Antibody variants against a PTS system protein

A leucine, set between two glycines in a loop, marked the site that this antibody Fv addressed on a PTS system protein from the Terrabacteria group. Nothing here rests on measurement; every structure and outcome was predicted.

The target sequence was: MKILAVCGMGLGSGLLLRMQAEKALKQLGVQADVEVSDMGSARALSATADLIITSEELAQQLGNVKPRVVTITNFVNLAEMVAKLEEALKDR

The starting design was: VH: EVQLVESGGGLVQPGGSLRLSCAASGFTSNSVPMNWVRQAPGKGLEWVGQILSKDLSYTTHYAESVKGRFTISRDDSKNSLYLQMNSLKTEDTAVYYCAREDPADPGMFYWGQGTTVTVSS VL: DIVMTQTPLSLSVTPGQPASISCKSSQSLDPDIVAAFNNWVLQKPGQSPQRLIYEASKRASGVPDRFSGSGSGTDFTLKISRVEAEDVGVYYCMQIFLTLTFGQGTKLEIK

Backbone model:
């Protein structure tokens, strides 16, 4: 499974998304590769991704893309990431 | 090759204004934040502020020391970053660098060589 | 806001001897988050900063293996096992977490 973490705020925010996603996946017992991307690359990389994690604002800018888009409000809140990934992966 | 080149530094009196430019080349994407960092003579590095990409409405953030006096803007058609400095103080004397984080390698920054601003009577 | 405190601020070292620089972060977040955003950069005389260490302990490409970084919680250390003449400059710890924050810098000189 490939997960794309998309952030445009810089200053470590993309790394934070990846780290929190990896922690949440470990807690859920799910094996996945999490890659960080900027917005300029995200639409192209989405074609081979199973899931996208991003902010609400960037999700709106992405528009229609193949994988499901999960939005995170508070990047440091691990409980939010766990809950949203658990829901997104329910049907798998 | 990736390159950042600052210009527009010079000597200005306290209370004056100055506009710095940073020309970027060799980058494949404009969907990346841009930063200004400064270094006063004999002192350490100090982050001045950032401007986000068009996708995030060019939102700006500033260090408290410059908020209300400095304005960051960018022109993606010219691959350029700008710093408008108003109400300059002697403590604004510094070398000013533009810096851009590599989106594929968080924490990796490309730096320019800097441009010198001197605020003196 | 985040404060990064470096010690010492100045270091004079005989060539071939080790050097060690400490950095403390005021950040109150989860320690492994704080560690992941800790970096060390070197500014050589007349040059722009260059990355030495990222994510507290990972050596950047092209950086000699005599440089090493470590960290526990909010305390981080840069070590140079054998200082060489080209190592002169100012070393900054730098934290990249929603802002870009620098320590005061440590000037390394050859005795």

Numbering runs sequentially along each chain, and residues without a heavy-chain or light-chain label belong to the target. That leucine, Leu11, lay between the two antibody chains. The heavy chain also met Met9, Asp38 and Met39, while the light chain covered the helix bearing Leu16, Met19 and Lys23.

The first variant, heavy-chain Gln50His/Leu52Phe, was predicted to diminish binding. The original side chains had rested against Leu11 and Met9, respectively. Two rings may have crowded that loop, but the variant could not be placed reliably.

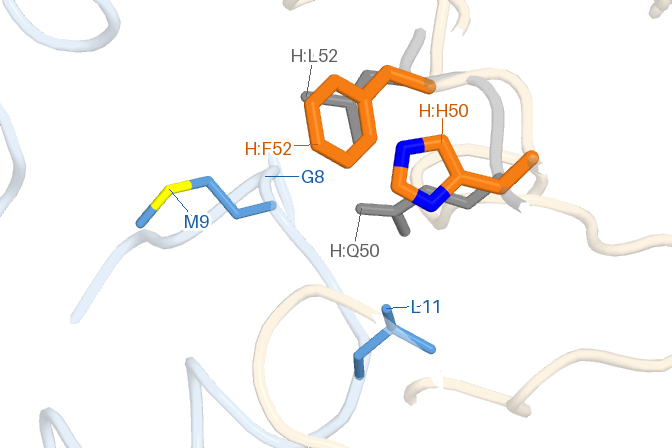
Heavy-chain Gln50His/Leu52Phe near Gly8, Met9 and Leu11, with old side chains gray, new ones orange and target residues blue. Throughout, dashed lines are the polar contacts of just the one model drawn; only those that persist from model to model count as bonds in the text.

With light-chain Asp30Lys/Leu98Phe/Thr99Asn, computed binding went down sharply. Light-chain Asp30 had formed a salt bridge with Lys23, and light-chain Leu98 a backbone hydrogen bond with Leu11. No dependable structure emerged, although putting lysine opposite lysine suggested repulsion.

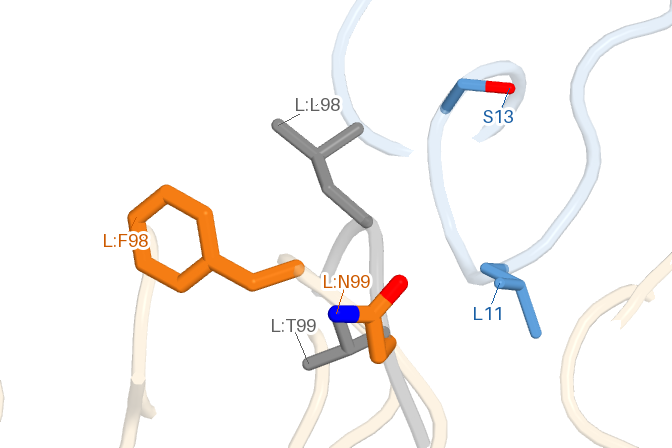
Light-chain Leu98Phe/Thr99Asn near Leu11 and Ser13, laid onto the earlier design's pose.

Heavy-chain Asp55Tyr with light-chain Glu55Phe was predicted to boost binding, and became the running best. The tyrosine kept the contact with Met39 and added Gly40, while the phenylalanine settled against Leu15, which the glutamate had only grazed. Both put a ring in place of a charge beside nonpolar surface, so either could have helped. The hydrogen bond from heavy-chain Glu101 also moved from the backbone of Leu11 to that of Gly12.

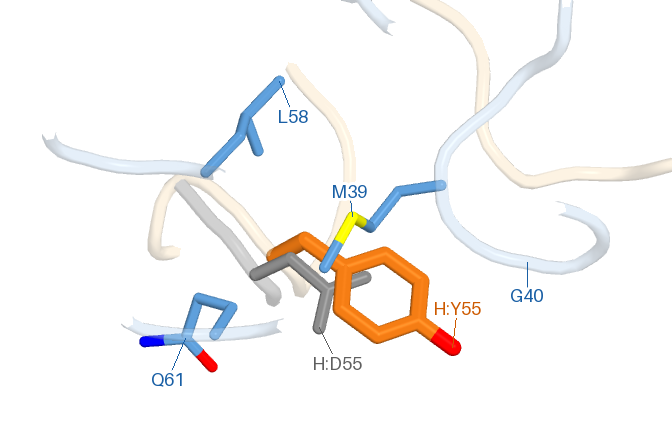
Heavy-chain Asp55Tyr beside Met39, Gly40, Leu58 and Gln61.

Heavy-chain Ser31Arg/Pro33Gln with light-chain Thr99Ile sent computed binding far down. The serine had touched Asp38, and the proline Gly8 and Gly10. Longer side chains may not have fitted so near the target's backbone, though their placement was uncertain.

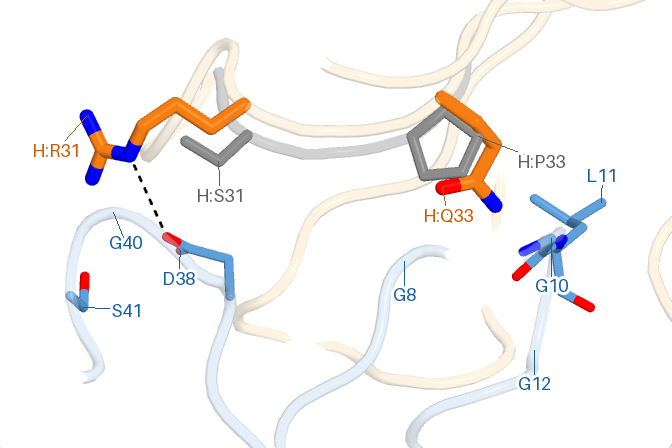
Heavy-chain Ser31Arg/Pro33Gln near Gly8, Gly10 and Asp38.

For heavy-chain Leu52Ser with light-chain Ile33Leu, computed binding went down. The new leucine reached Met19 and Gln20 as well as Leu16, whereas the serine gave up a faint contact with the Leu11 loop. Wider contact in one place did not ensure a better design.

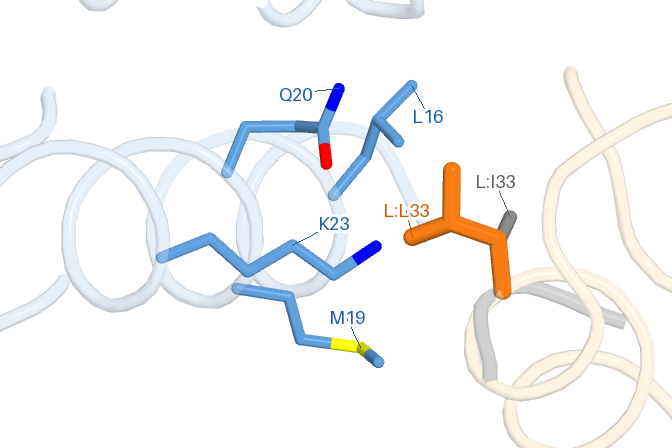
Light-chain Ile33Leu among Leu16, Met19, Gln20 and Lys23.

Light-chain Ala36Val/Asn38Leu was predicted to diminish binding. Valine met Met19 just as alanine had, and the other position made no lasting contact either way. Between them, light-chain Phe37 lost Leu15, perhaps because its loop had shifted.

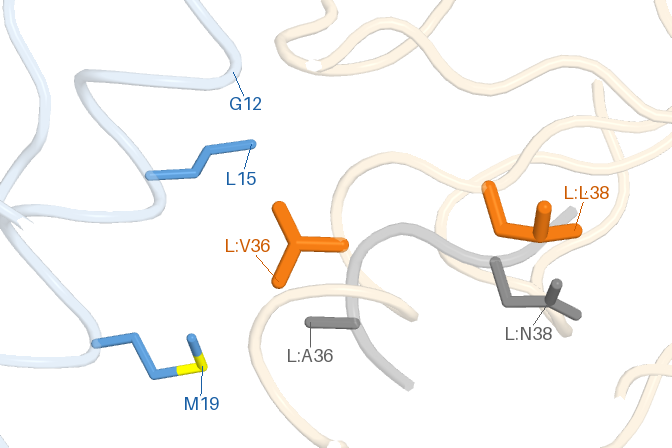
Light-chain Ala36Val/Asn38Leu near Gly12, Leu15 and Met19.

Next came heavy-chain Pro33Gln/Leu56Met with light-chain Phe37Asn, and computed binding went down. Both heavy-chain positions lost Gly8. The asparagine only brushed Leu15 and Leu16, where the phenylalanine had packed, and a small polar group probably suited those leucines poorly.

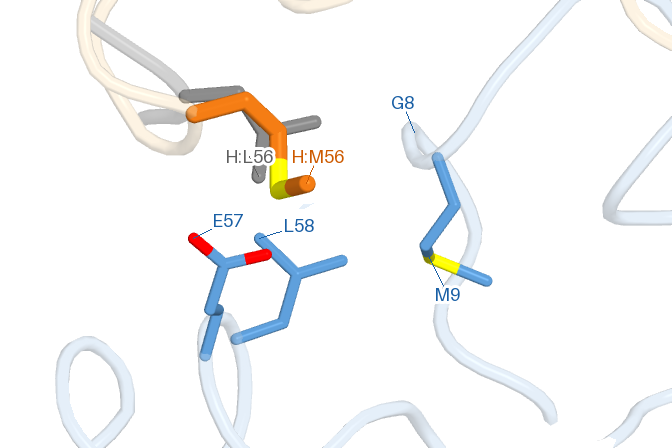
Heavy-chain Leu56Met beside Gly8, Met9, Glu57 and Leu58.

Heavy-chain Ser31Glu with light-chain Asp30Ser was predicted to diminish binding greatly. The first change set a negative charge against Asp38, and the second removed a salt bridge to Lys23. Either electrostatic cost could have contributed.

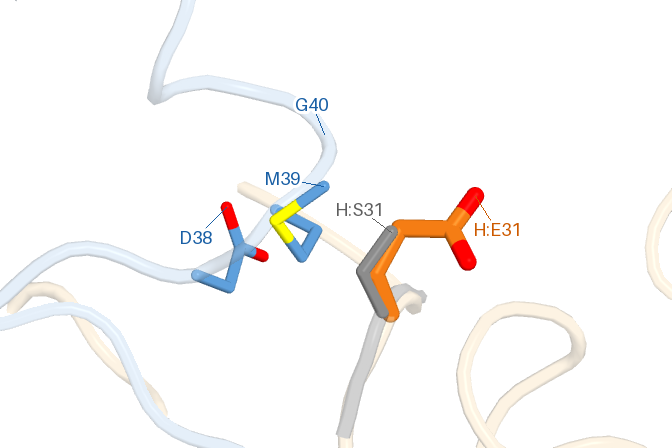
Heavy-chain Ser31Glu near Asp38, Met39 and Gly40.

With heavy-chain Pro33Ala/Tyr55Leu, computed binding went down steeply, and the model found no convincing arrangement. The proline had lain against Gly8 and Gly10, and the tyrosine against Met39 and Gly40. Glycine leaves the backbone exposed, and rings may have covered it better.

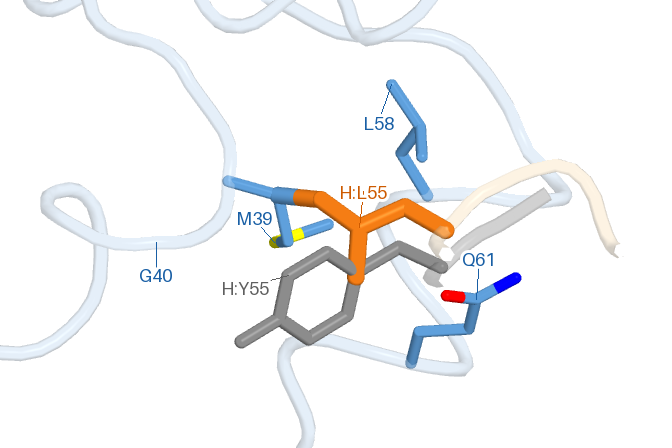
Heavy-chain Tyr55Leu beside Met39, Gly40, Leu58 and Gln61.

Heavy-chain Glu101Met with light-chain Ile33Thr/Leu98Ser was predicted to diminish binding severely. The new contacts were unresolved, but methionine could hardly replace the glutamate's hydrogen bond to Gly12. The light-chain changes also removed nonpolar bulk that had touched Leu16 and Gly10.

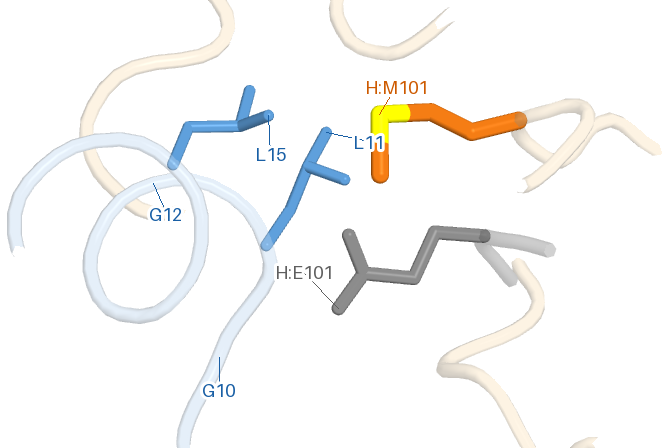
Heavy-chain Glu101Met near Gly10, Leu11, Gly12 and Leu15.

When heavy-chain Tyr55Gln was paired with light-chain Asp32Phe, computed binding went far down. The variant gave up both the ring over Met39 and a salt bridge to Lys23. These were plausible causes, though no trustworthy structure confirmed them.

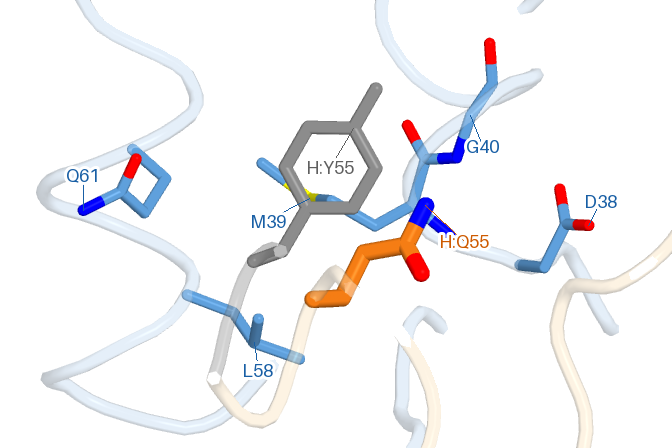
Heavy-chain Tyr55Gln near Met39 and Gly40, superimposed on the earlier design's pose.

Heavy-chain Leu56Ile/Arg100Phe was predicted to diminish binding markedly. The leucine had nestled among Gly8, Met9, Glu57 and Leu58, while the arginine had scarcely reached Leu11. Altered branching or a disturbed antibody loop might have been responsible, but the complex remained ill defined.

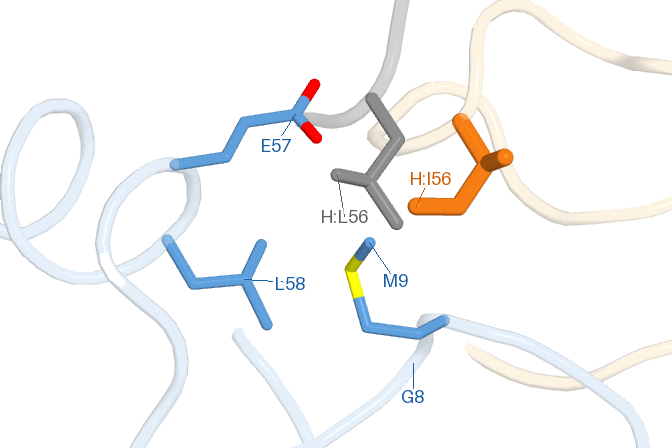
Heavy-chain Leu56Ile among Gly8, Met9, Glu57 and Leu58.

With heavy-chain Phe109Leu and light-chain Phe37Leu, computed binding went up, and both changes were carried forward. The heavy-chain leucine packed against Leu11, where the phenylalanine had no longer held steady contact. The light-chain leucine kept Leu16 but released Gly12 and Leu15, and light-chain Asp30 lost its salt bridge. A better fit around Leu11 may have outweighed those losses.

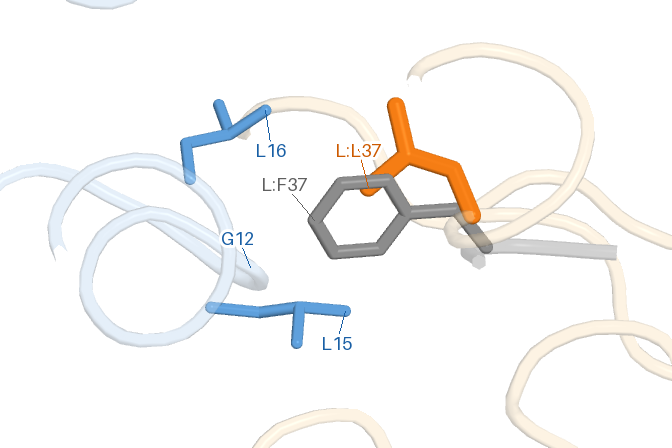
Light-chain Phe37Leu beside Gly12, Leu15 and Leu16.

Heavy-chain Tyr55Arg with light-chain Leu29Asp took computed binding far down from the new running best. The tyrosine had been touching Met39 and Gln61, and the leucine Val76. Charges probably suited these largely nonpolar contacts badly, although the variant's position was unclear.

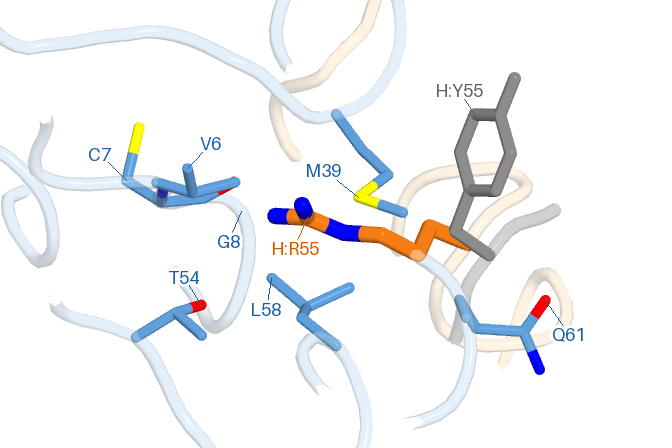
Heavy-chain Tyr55Arg near Met39, Leu58 and Gln61, laid onto the earlier design's pose.

Heavy-chain Ser31Leu with light-chain Phe97Leu/Leu100Ile was predicted to diminish binding. The serine's hydrogen bonds to Asp38 and Gly40 disappeared. Light-chain Leu97 held Leu16 but fell short of Val76, which the larger ring had reached, while light-chain Ile100 preserved the contact with Leu11.

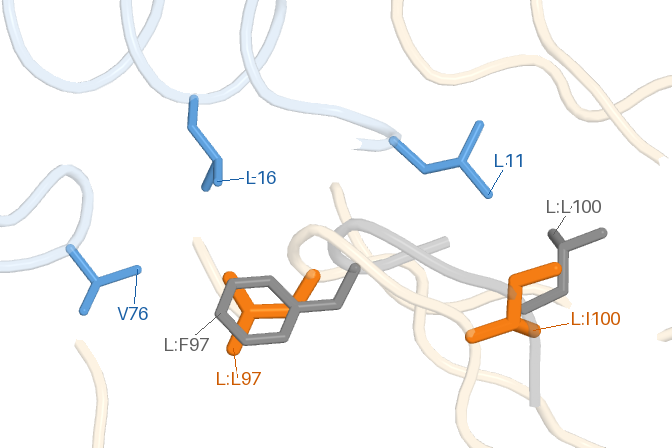
Light-chain Phe97Leu/Leu100Ile near Leu11, Leu16 and Val76.

For heavy-chain Ser29Phe/Leu56Met, computed binding went down. Lacking a hydroxyl, phenylalanine forfeited the hydrogen bond to Asp38 and found no steady partner. Methionine again lost Gly8, suggesting that leucine's shape fitted there better.

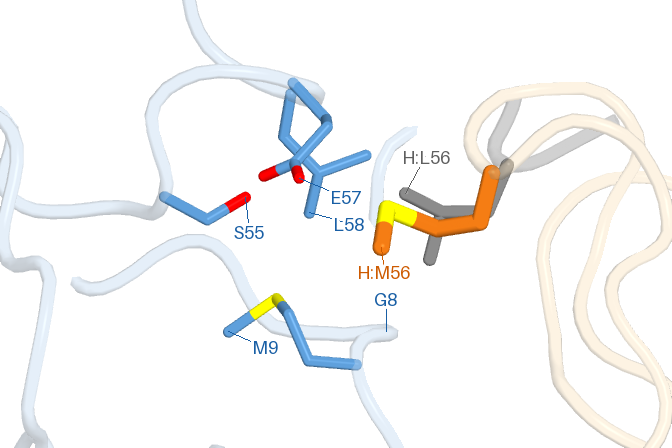
Heavy-chain Leu56Met near Gly8, Met9, Glu57 and Leu58.

Heavy-chain Ser31Asn/Leu109Ile with light-chain Phe55Glu was predicted to boost binding, and took over as the running best. Asparagine stayed against Asp38 without the serine's hydrogen bonds, isoleucine kept Leu11, and the restored glutamate only skimmed Leu15. Heavy-chain Tyr55 traded Gln61 for Gly40. These contacts did not explain the gain, but the light-chain ring was evidently dispensable in this combination.

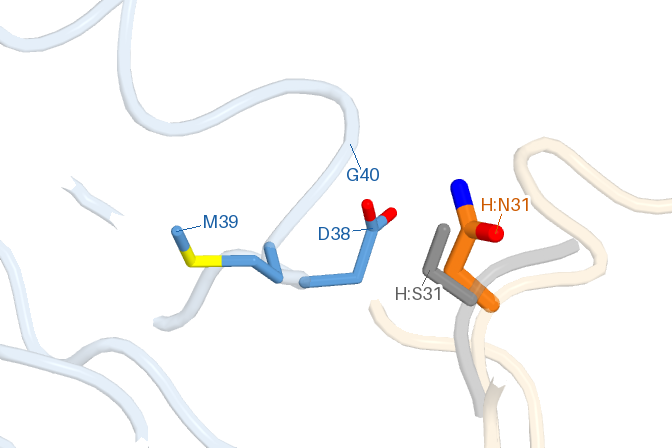
Heavy-chain Ser31Asn beside Asp38, Met39 and Gly40.

Heavy-chain Pro33Val with light-chain Ile96Leu/Leu100Ile drove computed binding sharply down. Valine kept Gly10 but lost Gly8, and light-chain Leu96 drew back from Leu11, although light-chain Ile100 still touched it. Heavy-chain Leu52 also lost Met9, which suggested a looser hold on the whole loop.

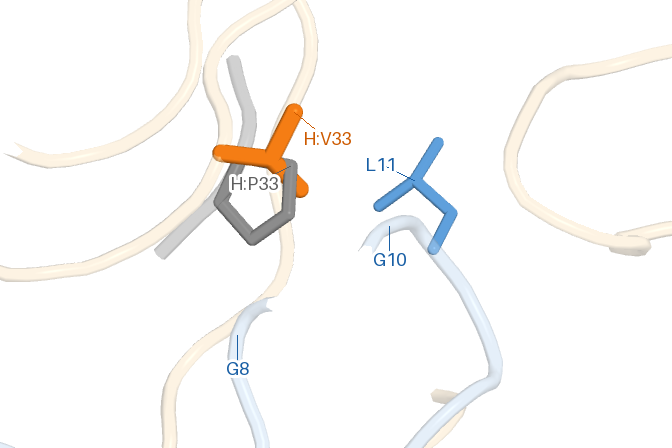
Heavy-chain Pro33Val near Gly8, Gly10 and Leu11.

The overall best therefore carried heavy-chain Ser31Asn/Asp55Tyr/Phe109Ile and light-chain Phe37Leu. Its computed binding was far above that of the start, and its interface was modelled with confidence.

Its sequence was: VH: EVQLVESGGGLVQPGGSLRLSCAASGFTSNNVPMNWVRQAPGKGLEWVGQILSKYLSYTTHYAESVKGRFTISRDDSKNSLYLQMNSLKTEDTAVYYCAREDPADPGMIYWGQGTTVTVSS VL: DIVMTQTPLSLSVTPGQPASISCKSSQSLDPDIVAALNNWVLQKPGQSPQRLIYEASKRASGVPDRFSGSGSGTDFTLKISRVEAEDVGVYYCMQIFLTLTFGQGTKLEIK

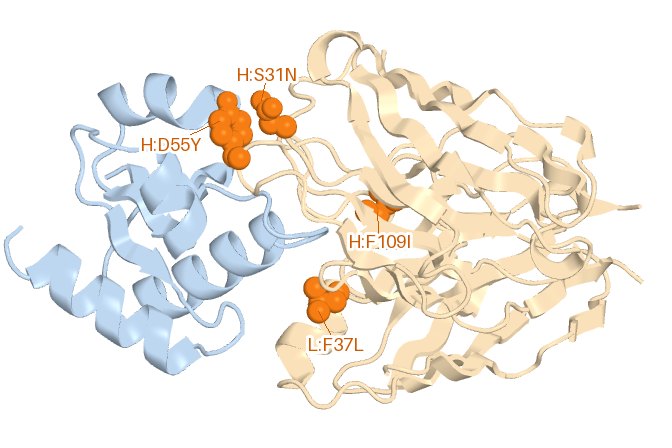
The whole final complex, with the target pale blue, the binder pale orange and side chains that differ from the start as orange spheres.

So what did this target want? Because changes always came in groups, the preference at any one position remained an inference. The predictions favored an aliphatic pocket for Leu11, lined by heavy-chain Ile109 and light-chain Ile96 and Leu100, with heavy-chain Glu101 and the backbone of light-chain Leu98 hydrogen-bonding to the target loop. Beside it, they favored heavy-chain Pro33 and Leu56 against the glycines, the ring of heavy-chain Tyr55 over Met39, and small, neutral polar residues at heavy-chain positions 29 and 31 facing Asp38. Along the helix, they favored nonpolar light-chain Leu37 and Phe97 on Leu16, and the acid of light-chain Asp32 opposite Lys23.

The predictions disfavored variants that replaced heavy-chain Pro33 or Leu56, even conservatively, took away the ring over Met39, or put charged or bulky nonpolar groups beside Asp38. The same held for variants that removed either light-chain aspartate near Lys23, although only one kept its salt bridge in the best design.